# Substitutions in a minibinder against a bacterial TerD family protein

The target was a bacterial TerD family protein.

Target sequence: MARFQIEKGERFALDKSEGLEKVQIDLNWKSGADLDASAFLVGADGMIMDDADFVFYNSNRRANPETGEVEPFNKAVHGNKVHWRTATVPVSADGSVLGSPDDLGDDEEGDEAGETMHVDLSKVSPKVQEIIFCVTIYHGDKDGVTFGAVREPSITISNEETGEELCKYNLKENFSTETAVEAAKLVCNDEGEWEFEAVGEGHDGGMQTLIDIYA

Starting binder sequence: SEEELEEERKREKKEIIERLKRTLEKMDPEEDPEGYEIVKDLLERLEKAEPEEANEVILDVLSETSWWMLAKAIKKDPELSKMVLPVMLYFPR

Co-folded model of the target and the binder:
Amino acid sequence: MARFQIEKGERFALDKSEGLEKVQIDLNWKSGADLDASAFLVGADGMIMDDADFVFYNSNRRANPETGEVEPFNKAVHGNKVHWRTATVPVSADGSVLGSPDDLGDDEEGDEAGETMHVDLSKVSPKVQEIIFCVTIYHGDKDGVTFGAVREPSITISNEETGEELCKYNLKENFSTETAVEAAKLVCNDEGEWEFEAVGEGHDGGMQTLIDIYA
Amino acid sequence: SEEELEEERKREKKEIIERLKRTLEKMDPEEDPEGYEIVKDLLERLEKAEPEEANEVILDVLSETSWWMLAKAIKKDPELSKMVLPVMLYFPR
């Protein structure tokens, strides 16, 4: 279990002296709604700098999930783009952030779900100041489904190499009218060290509102 | 019904085209040559497409060029942005 819980606006420092380079970000919730995780890698002006600095399930830049190497579509290997996207994961421009494969369904009898993203801090471009982790409801704006129907949303950061759960933010804020949430972010401080911050900011325009903010 | 769906697709395509034309009229191709060409390319393809092909055309442009440059080019028309950019978020799913 997480050793520390943080609240909205609080930060947890990632300690490089313990060899921490690779972290795992887990977003978990209880809902019948289909939620997607995404990330924005932004620079000093708070904006992305490349098409692939928006990491989402349908990103065109893909990587081999085992090696982390960029894996473009190859008809001879993948057959079609659906198989290619199933066999690969989205990846950021600098290669530091990997998304998870599409959600496979977790529990036959429950409404529990989650998505996982991976960050290799050693690969993060020096131009990137923040990595913002977001959750959105698939078709929420069109279906009238909001985070009001989502129970127990949380985001956890873990040491990927040891499996140690470092910090958890339980999103207790009221998002009853929102369809997108900025859950947490990684922030590079003045000393060049990374901190994990609980954000908990909701938006009613879905992913489009997030694109309007960061792109 | 299929008739209602077909009419909705016609209205959406017509509105996207009208908004793209207004966007091009406001753009300076010397200031943003890449964005201008992307918007122009999308408009030209949509004018040739049937209403049921509109989303495929939009997705093709977003994937073949830069979704980010297109997003910046149409940002001043939020309604156009809402009709165009979500296509990449829902297809191919």

All structures were predicted, and every binding outcome was inferred from them rather than measured.

## W67D and F91Q

The first mutant combined W67D and F91Q and was predicted to be severely damaging relative to the starting binder, which remained the baseline. Binder W67, in helix 4, had rested against target I48, D51, F54, I211 and A215 and was hydrogen bonded to D51, whereas binder loop residue F91 only grazed target Y57 and N58. The mutant could not be placed reliably. A short, charged aspartate probably suited this largely hydrophobic patch poorly, although the substitutions were not separated.

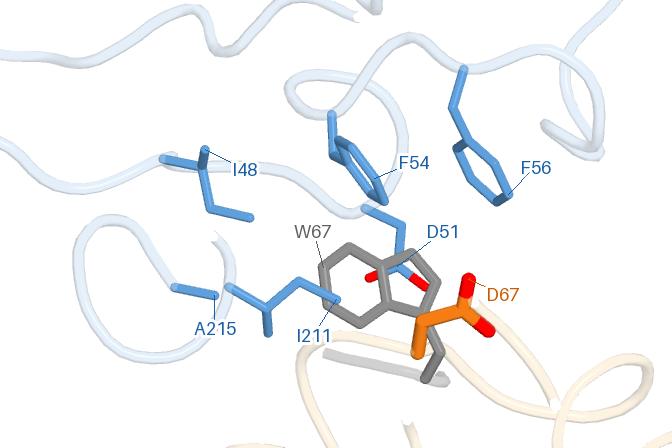
W67D overlaid on the earlier pose, with the old side chain gray, the new one orange and target I48, D51, F54, F56, I211 and A215 blue. Each close-up shows one of several predicted models, with close polar atoms joined by dashes; the text follows the consensus of the predictions, so the two can differ.

## K75L

K75L, in binder helix 4, was predicted to be neutral, and the baseline was unchanged. The lysine had contacted target D212 and hydrogen bonded to its backbone, while leucine lay against target Q208 and I211. The pose shifted, adding hydrogen bonds to target N60 and D51 but losing interactions with F56, Y57 and H139. These gains and losses may have offset each other.

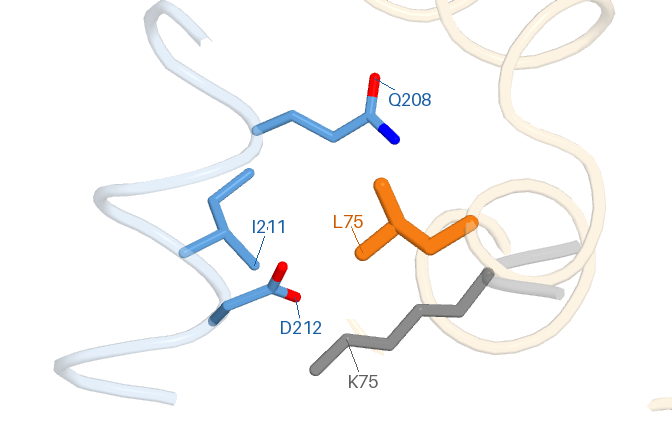
K75L near target Q208, I211 and D212, with the old binder overlaid on the new pose.

## W67H and F91S

Together, W67H and F91S were predicted to impair binding greatly and were not kept. Again, no reliable binding geometry emerged. Histidine is aromatic but smaller and more polar than tryptophan, and probably could not cover the surface around target I48, F54 and I211. Binder F91 had made little contact, so position 67 was the likelier cause, though F91S could have contributed.

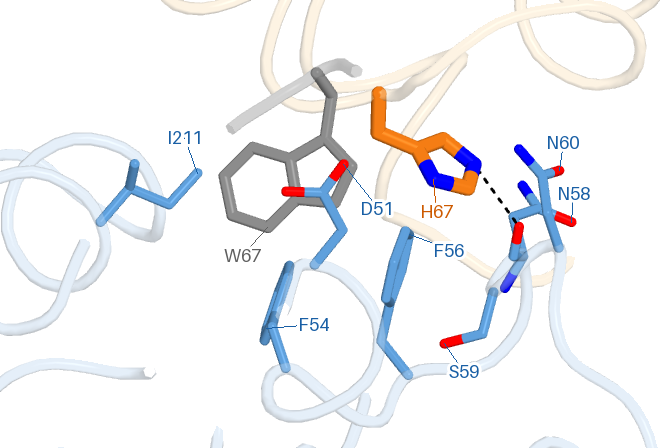
W67H with target D51, F54, F56, N58, S59, N60 and I211.

## A71Y

A71Y was predicted to be highly advantageous, and this mutant became the baseline. The alanine, in binder helix 4, had made no persistent target contact. Tyrosine reached target I211 and A215 and hydrogen bonded to D212. Its ring and hydroxyl appeared well matched to a site where nonpolar side chains adjoin a carboxylate. Elsewhere, binder S81 gained a hydrogen bond to target Q208, and binder L89 gained contact with target I211.

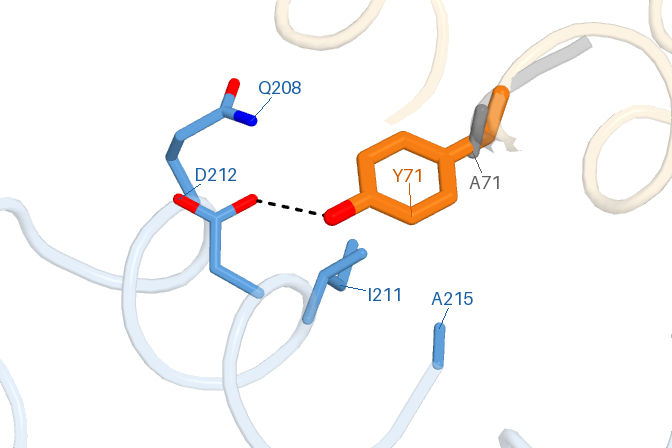
A71Y with target Q208, I211, D212 and A215.

## L62T and S66Y

Pairing L62T with S66Y was predicted to be strongly damaging, so the A71Y baseline stood. In binder helix 3, position 62 went from a glancing contact with target N60 to a backbone hydrogen bond with it. Binder loop residue S66 had hydrogen bonded to target D51, but tyrosine only leaned against that aspartate. Binder Y90 also lost a backbone hydrogen bond to target Y138. Removing the short serine hydroxyl was a plausible cause, but its effect was not isolated from L62T.

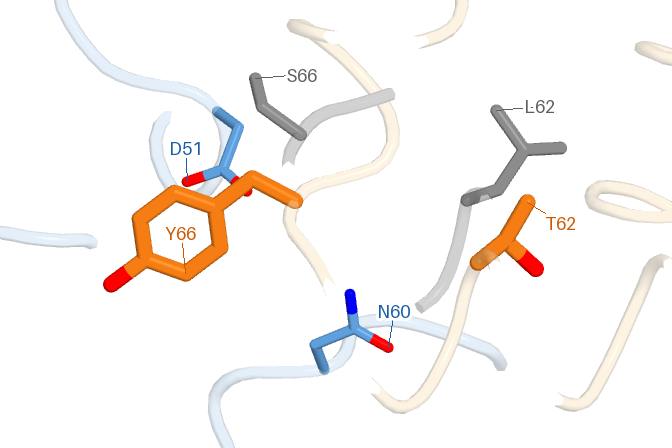
S66Y and L62T with target D51 and N60.

## S66Q and L89F

The mutant carrying S66Q and L89F was predicted to impair binding and was set aside. Glutamine touched target D51 without the serine's hydrogen bond, and the backbone of binder W67 lost its own bond to that aspartate. In binder helix 5, phenylalanine preserved the leucine's contacts with target F54, M207 and I211 and its backbone hydrogen bond to Y57. The contacts therefore pointed toward position 66, without excluding a cost from L89F.

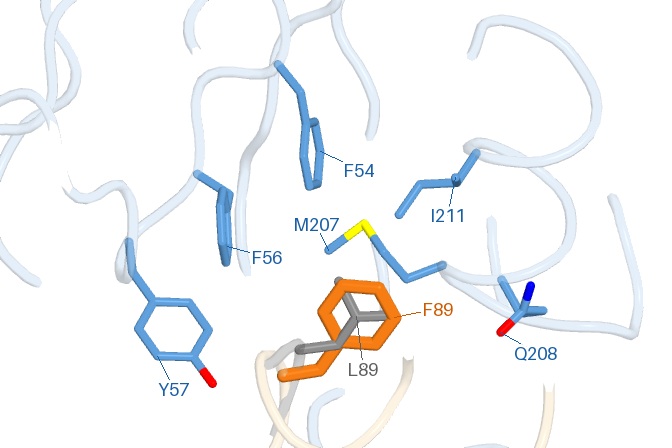
L89F with target F54, F56, Y57, M207, Q208 and I211.

## W68L and L89W

W68L with L89W was predicted to improve binding, and both joined A71Y in the baseline. In binder helix 4, L68 retained contact with target I48, D50, D51 and A215, giving up M49 and a hydrogen bond to the A215 backbone. Binder W89 kept the interactions with target Y57, M207 and I211 and exchanged F54 for F56 and Q208. Binder K82 also replaced L85 against target Q208. The larger ring at 89 may have covered this mostly hydrophobic surface better, but neither substitution could be credited alone.

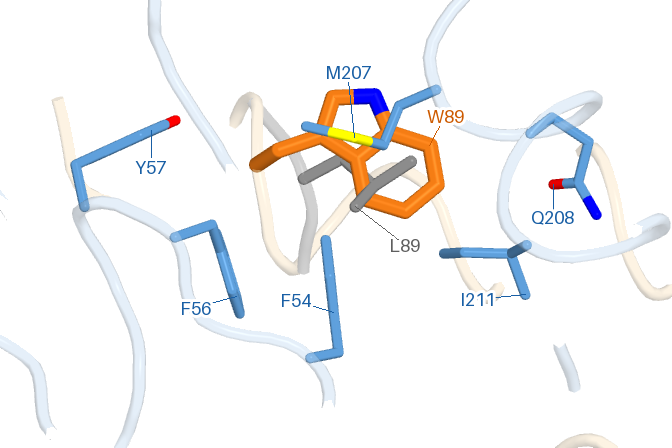
L89W with target F54, F56, Y57, M207, Q208 and I211.

## S63T

S63T was predicted to be tolerated without benefit and was not adopted. Serine and threonine at this position in binder helix 3 both only brushed target N60, so the added methyl group apparently had little to engage or disturb.

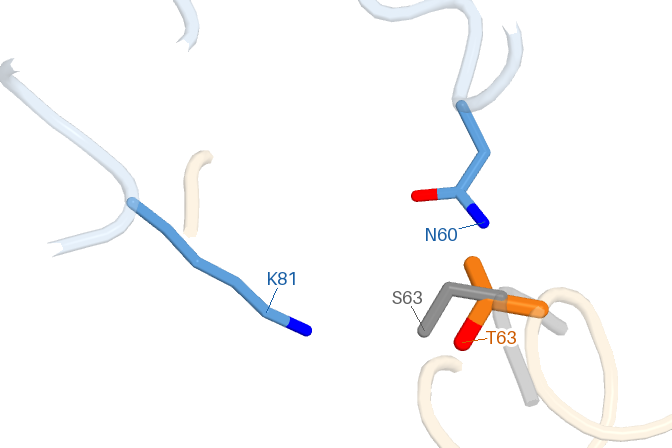
S63T with target N60 and K81.

## L68V

On its own, L68V was predicted to be damaging, and leucine was retained. Valine stayed against target D51 but no longer reached I48, D50 or A215. Binder K82 also lost target Q208, and new interactions from binder W67, F91 and R93 did not compensate. The shorter side chain, branched at its β carbon, seemed unable to span the surface that leucine covered.

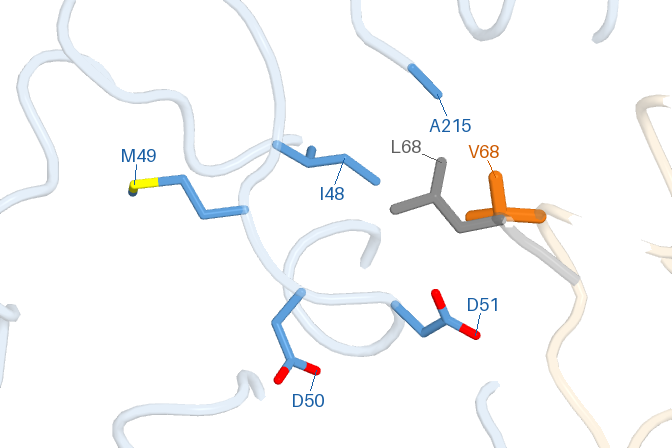
L68V with target I48, M49, D50, D51 and A215.

## L68I and K82I

Combining L68I and K82I was predicted to impair binding severely, leaving the baseline in place. The binder adopted a different pose, in which its I68 contacted target I48, D51, F54, I211 and A215 but not D50. In binder helix 5, I82 had no lasting partner, whereas lysine had lain against target Q208. β-Branching at 68 may have fitted the original arrangement poorly, but the altered pose and paired substitutions left the cause uncertain.

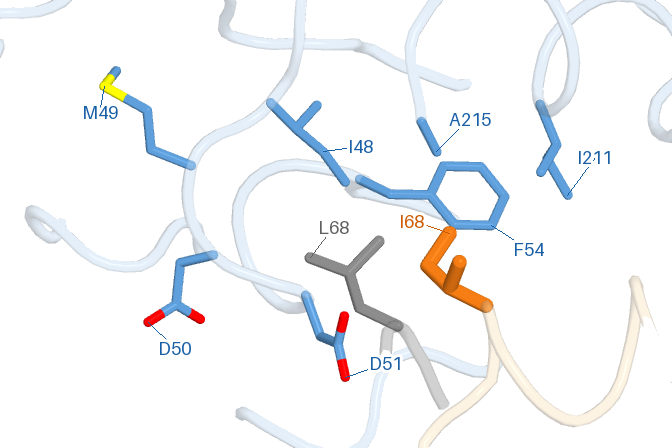
L68I with target I48, M49, D50, D51, F54, I211 and A215.

## W89F and Y90N

The W89F and Y90N mutant was predicted to be neutral and was not carried forward. Phenylalanine reproduced the tryptophan's interactions with target F56, Y57, M207, Q208 and I211, suggesting that a smaller ring could serve here. Next to it in binder helix 5, Y90 had contacted target Y138, H139 and K142, whereas N90 kept only H139 and added a backbone hydrogen bond to it. The backbone of binder F91 gained bonds to target Y57 and Y138, perhaps balancing the reduced packing.

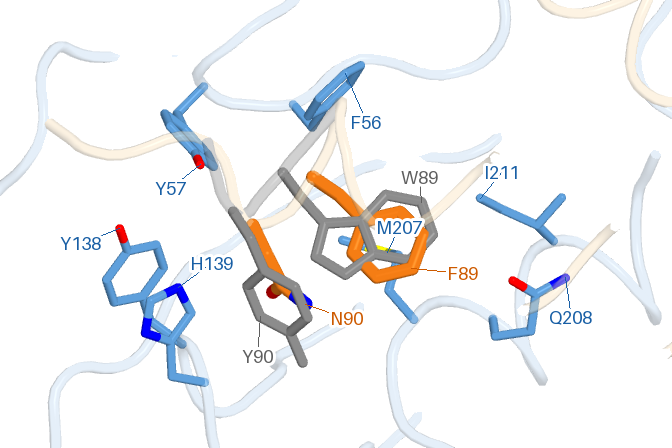
W89F and Y90N with target F56, Y57, Y138, H139, M207, Q208 and I211.

## S66T and L68V

S66T together with L68V was predicted to be highly damaging, and neither was kept. Threonine touched target D51 but, despite its hydroxyl, did not hydrogen bond to it, and valine again reached only D51. The pose shifted, separating binder W67 from target I48 and binder Y71 from target A215. The predicted penalty exceeded that of L68V alone, suggesting that even an extra methyl group at 66 was costly in this background.

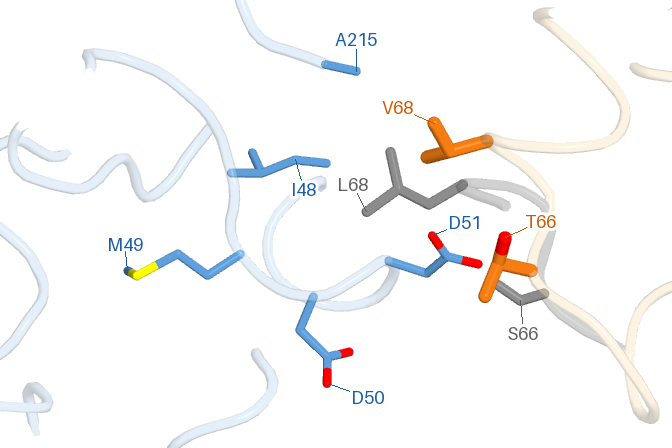
L68V and S66T with target I48, M49, D50, D51 and A215.

## S81V and Y90N

Little change in binding was predicted for S81V with Y90N, so the baseline was retained. In binder helix 5, valine could not replace the serine's hydrogen bond to target Q208 and barely reached that residue. Binder N90 again formed a backbone hydrogen bond to target H139, as binder F91 did to target Y57 and Y138. Either both substitutions were tolerated or their effects cancelled.

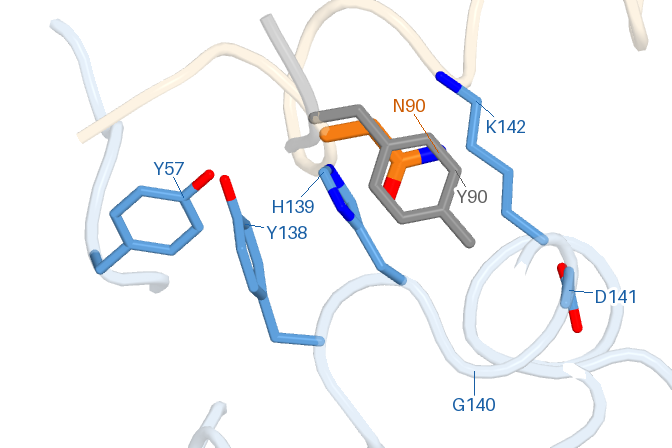
Y90N with target Y57, Y138, H139, G140, D141 and K142.

## Y90N and F91A

Y90N combined with F91A was predicted to be advantageous, and both entered the baseline. Binder N90 traded the tyrosine's broader packing for contact and a backbone hydrogen bond with target H139. Binder F91 had lacked a stable partner, while the A91 backbone bonded to target Y57 and Y138. The same bonds had appeared in the neutral Y90N mutants, so they did not explain the gain by themselves. Removing a bulky, unengaged ring may have helped the loop settle, but F91A was not examined alone.

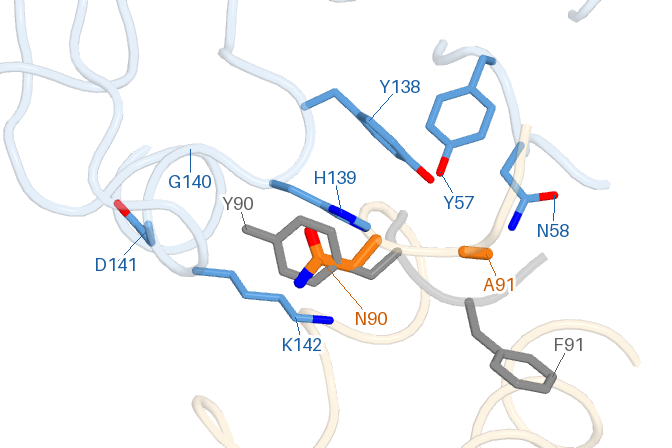
Y90N and F91A with target Y57, N58, Y138, H139, G140, D141 and K142.

## K75L

On the updated baseline, K75L was again predicted to be tolerated and was not adopted. Binder K75 now only skimmed target A215, and leucine made no consistent contact. The position appeared peripheral to this interface.

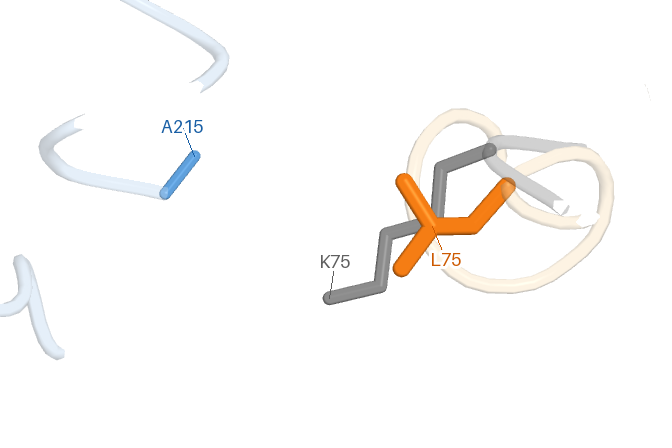
K75L with target A215.

## L62I

L62I was predicted to leave binding essentially unchanged, and the baseline stood. Both isomers made only marginal contact with target N60 from binder helix 3, consistent with a position at the rim of the interface.

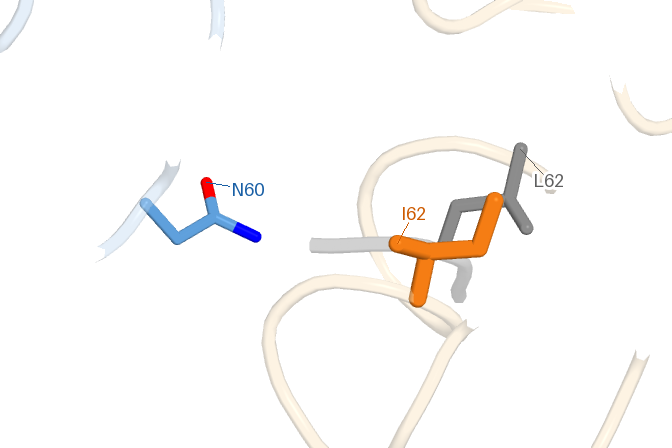
L62I with target N60.

## W68L, A71Y, L89W, Y90N and F91A

The best design overall carried these five substitutions. Together they were predicted to improve binding greatly over the starting binder, and the interface was modelled with confidence.

Final binder sequence: SEEELEEERKREKKEIIERLKRTLEKMDPEEDPEGYEIVKDLLERLEKAEPEEANEVILDVLSETSWLMLYKAIKKDPELSKMVLPVMWNAPR

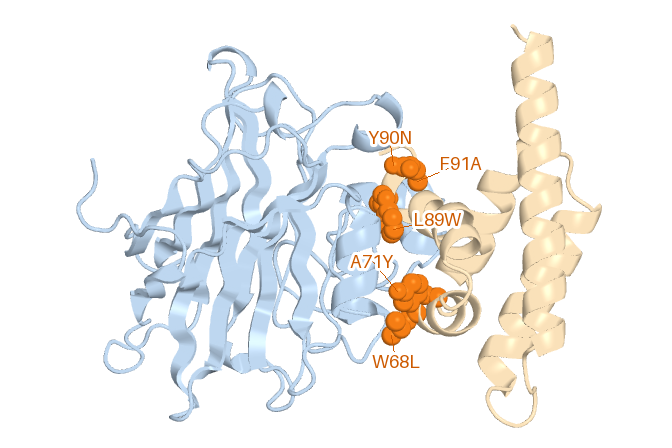
The final complex, with the target pale blue, the binder pale orange and side chains that differ from the start as orange spheres.

## What the predictions favored against this target

The predictions favored hydrophobic side chains on binder helices 4 and 5, bordered by hydrogen bonds. Tryptophan at binder position 67 covered target I48, F54, I211 and A215, with leucine at 68 alongside it against target I48, D50 and D51. Tyrosine at binder position 71, the only substitution predicted to be advantageous on its own, combined nonpolar contact with a hydrogen bond to target D212. Binder position 89 suited a large hydrophobic residue against target F56, M207 and I211, with tryptophan retained and phenylalanine a possible alternative.

Around this core, the models favored serine at binder position 66 for hydrogen bonding to target D51, and the smaller binder pair N90 and A91, whose backbones engaged target Y57, Y138 and H139. Binder M88 lay against target F56, and binder R93 formed salt bridges with target D34 and D36, although neither position was varied. The substitutions made singly at binder positions 62, 63 and 75 mattered little.

The predictions argued against smaller polar or charged residues at binder position 67, β-branched residues at 68, and bulkier replacements for S66 that lost the hydrogen bond to target D51. Apart from L68V, these cautions rested on mutants with paired substitutions.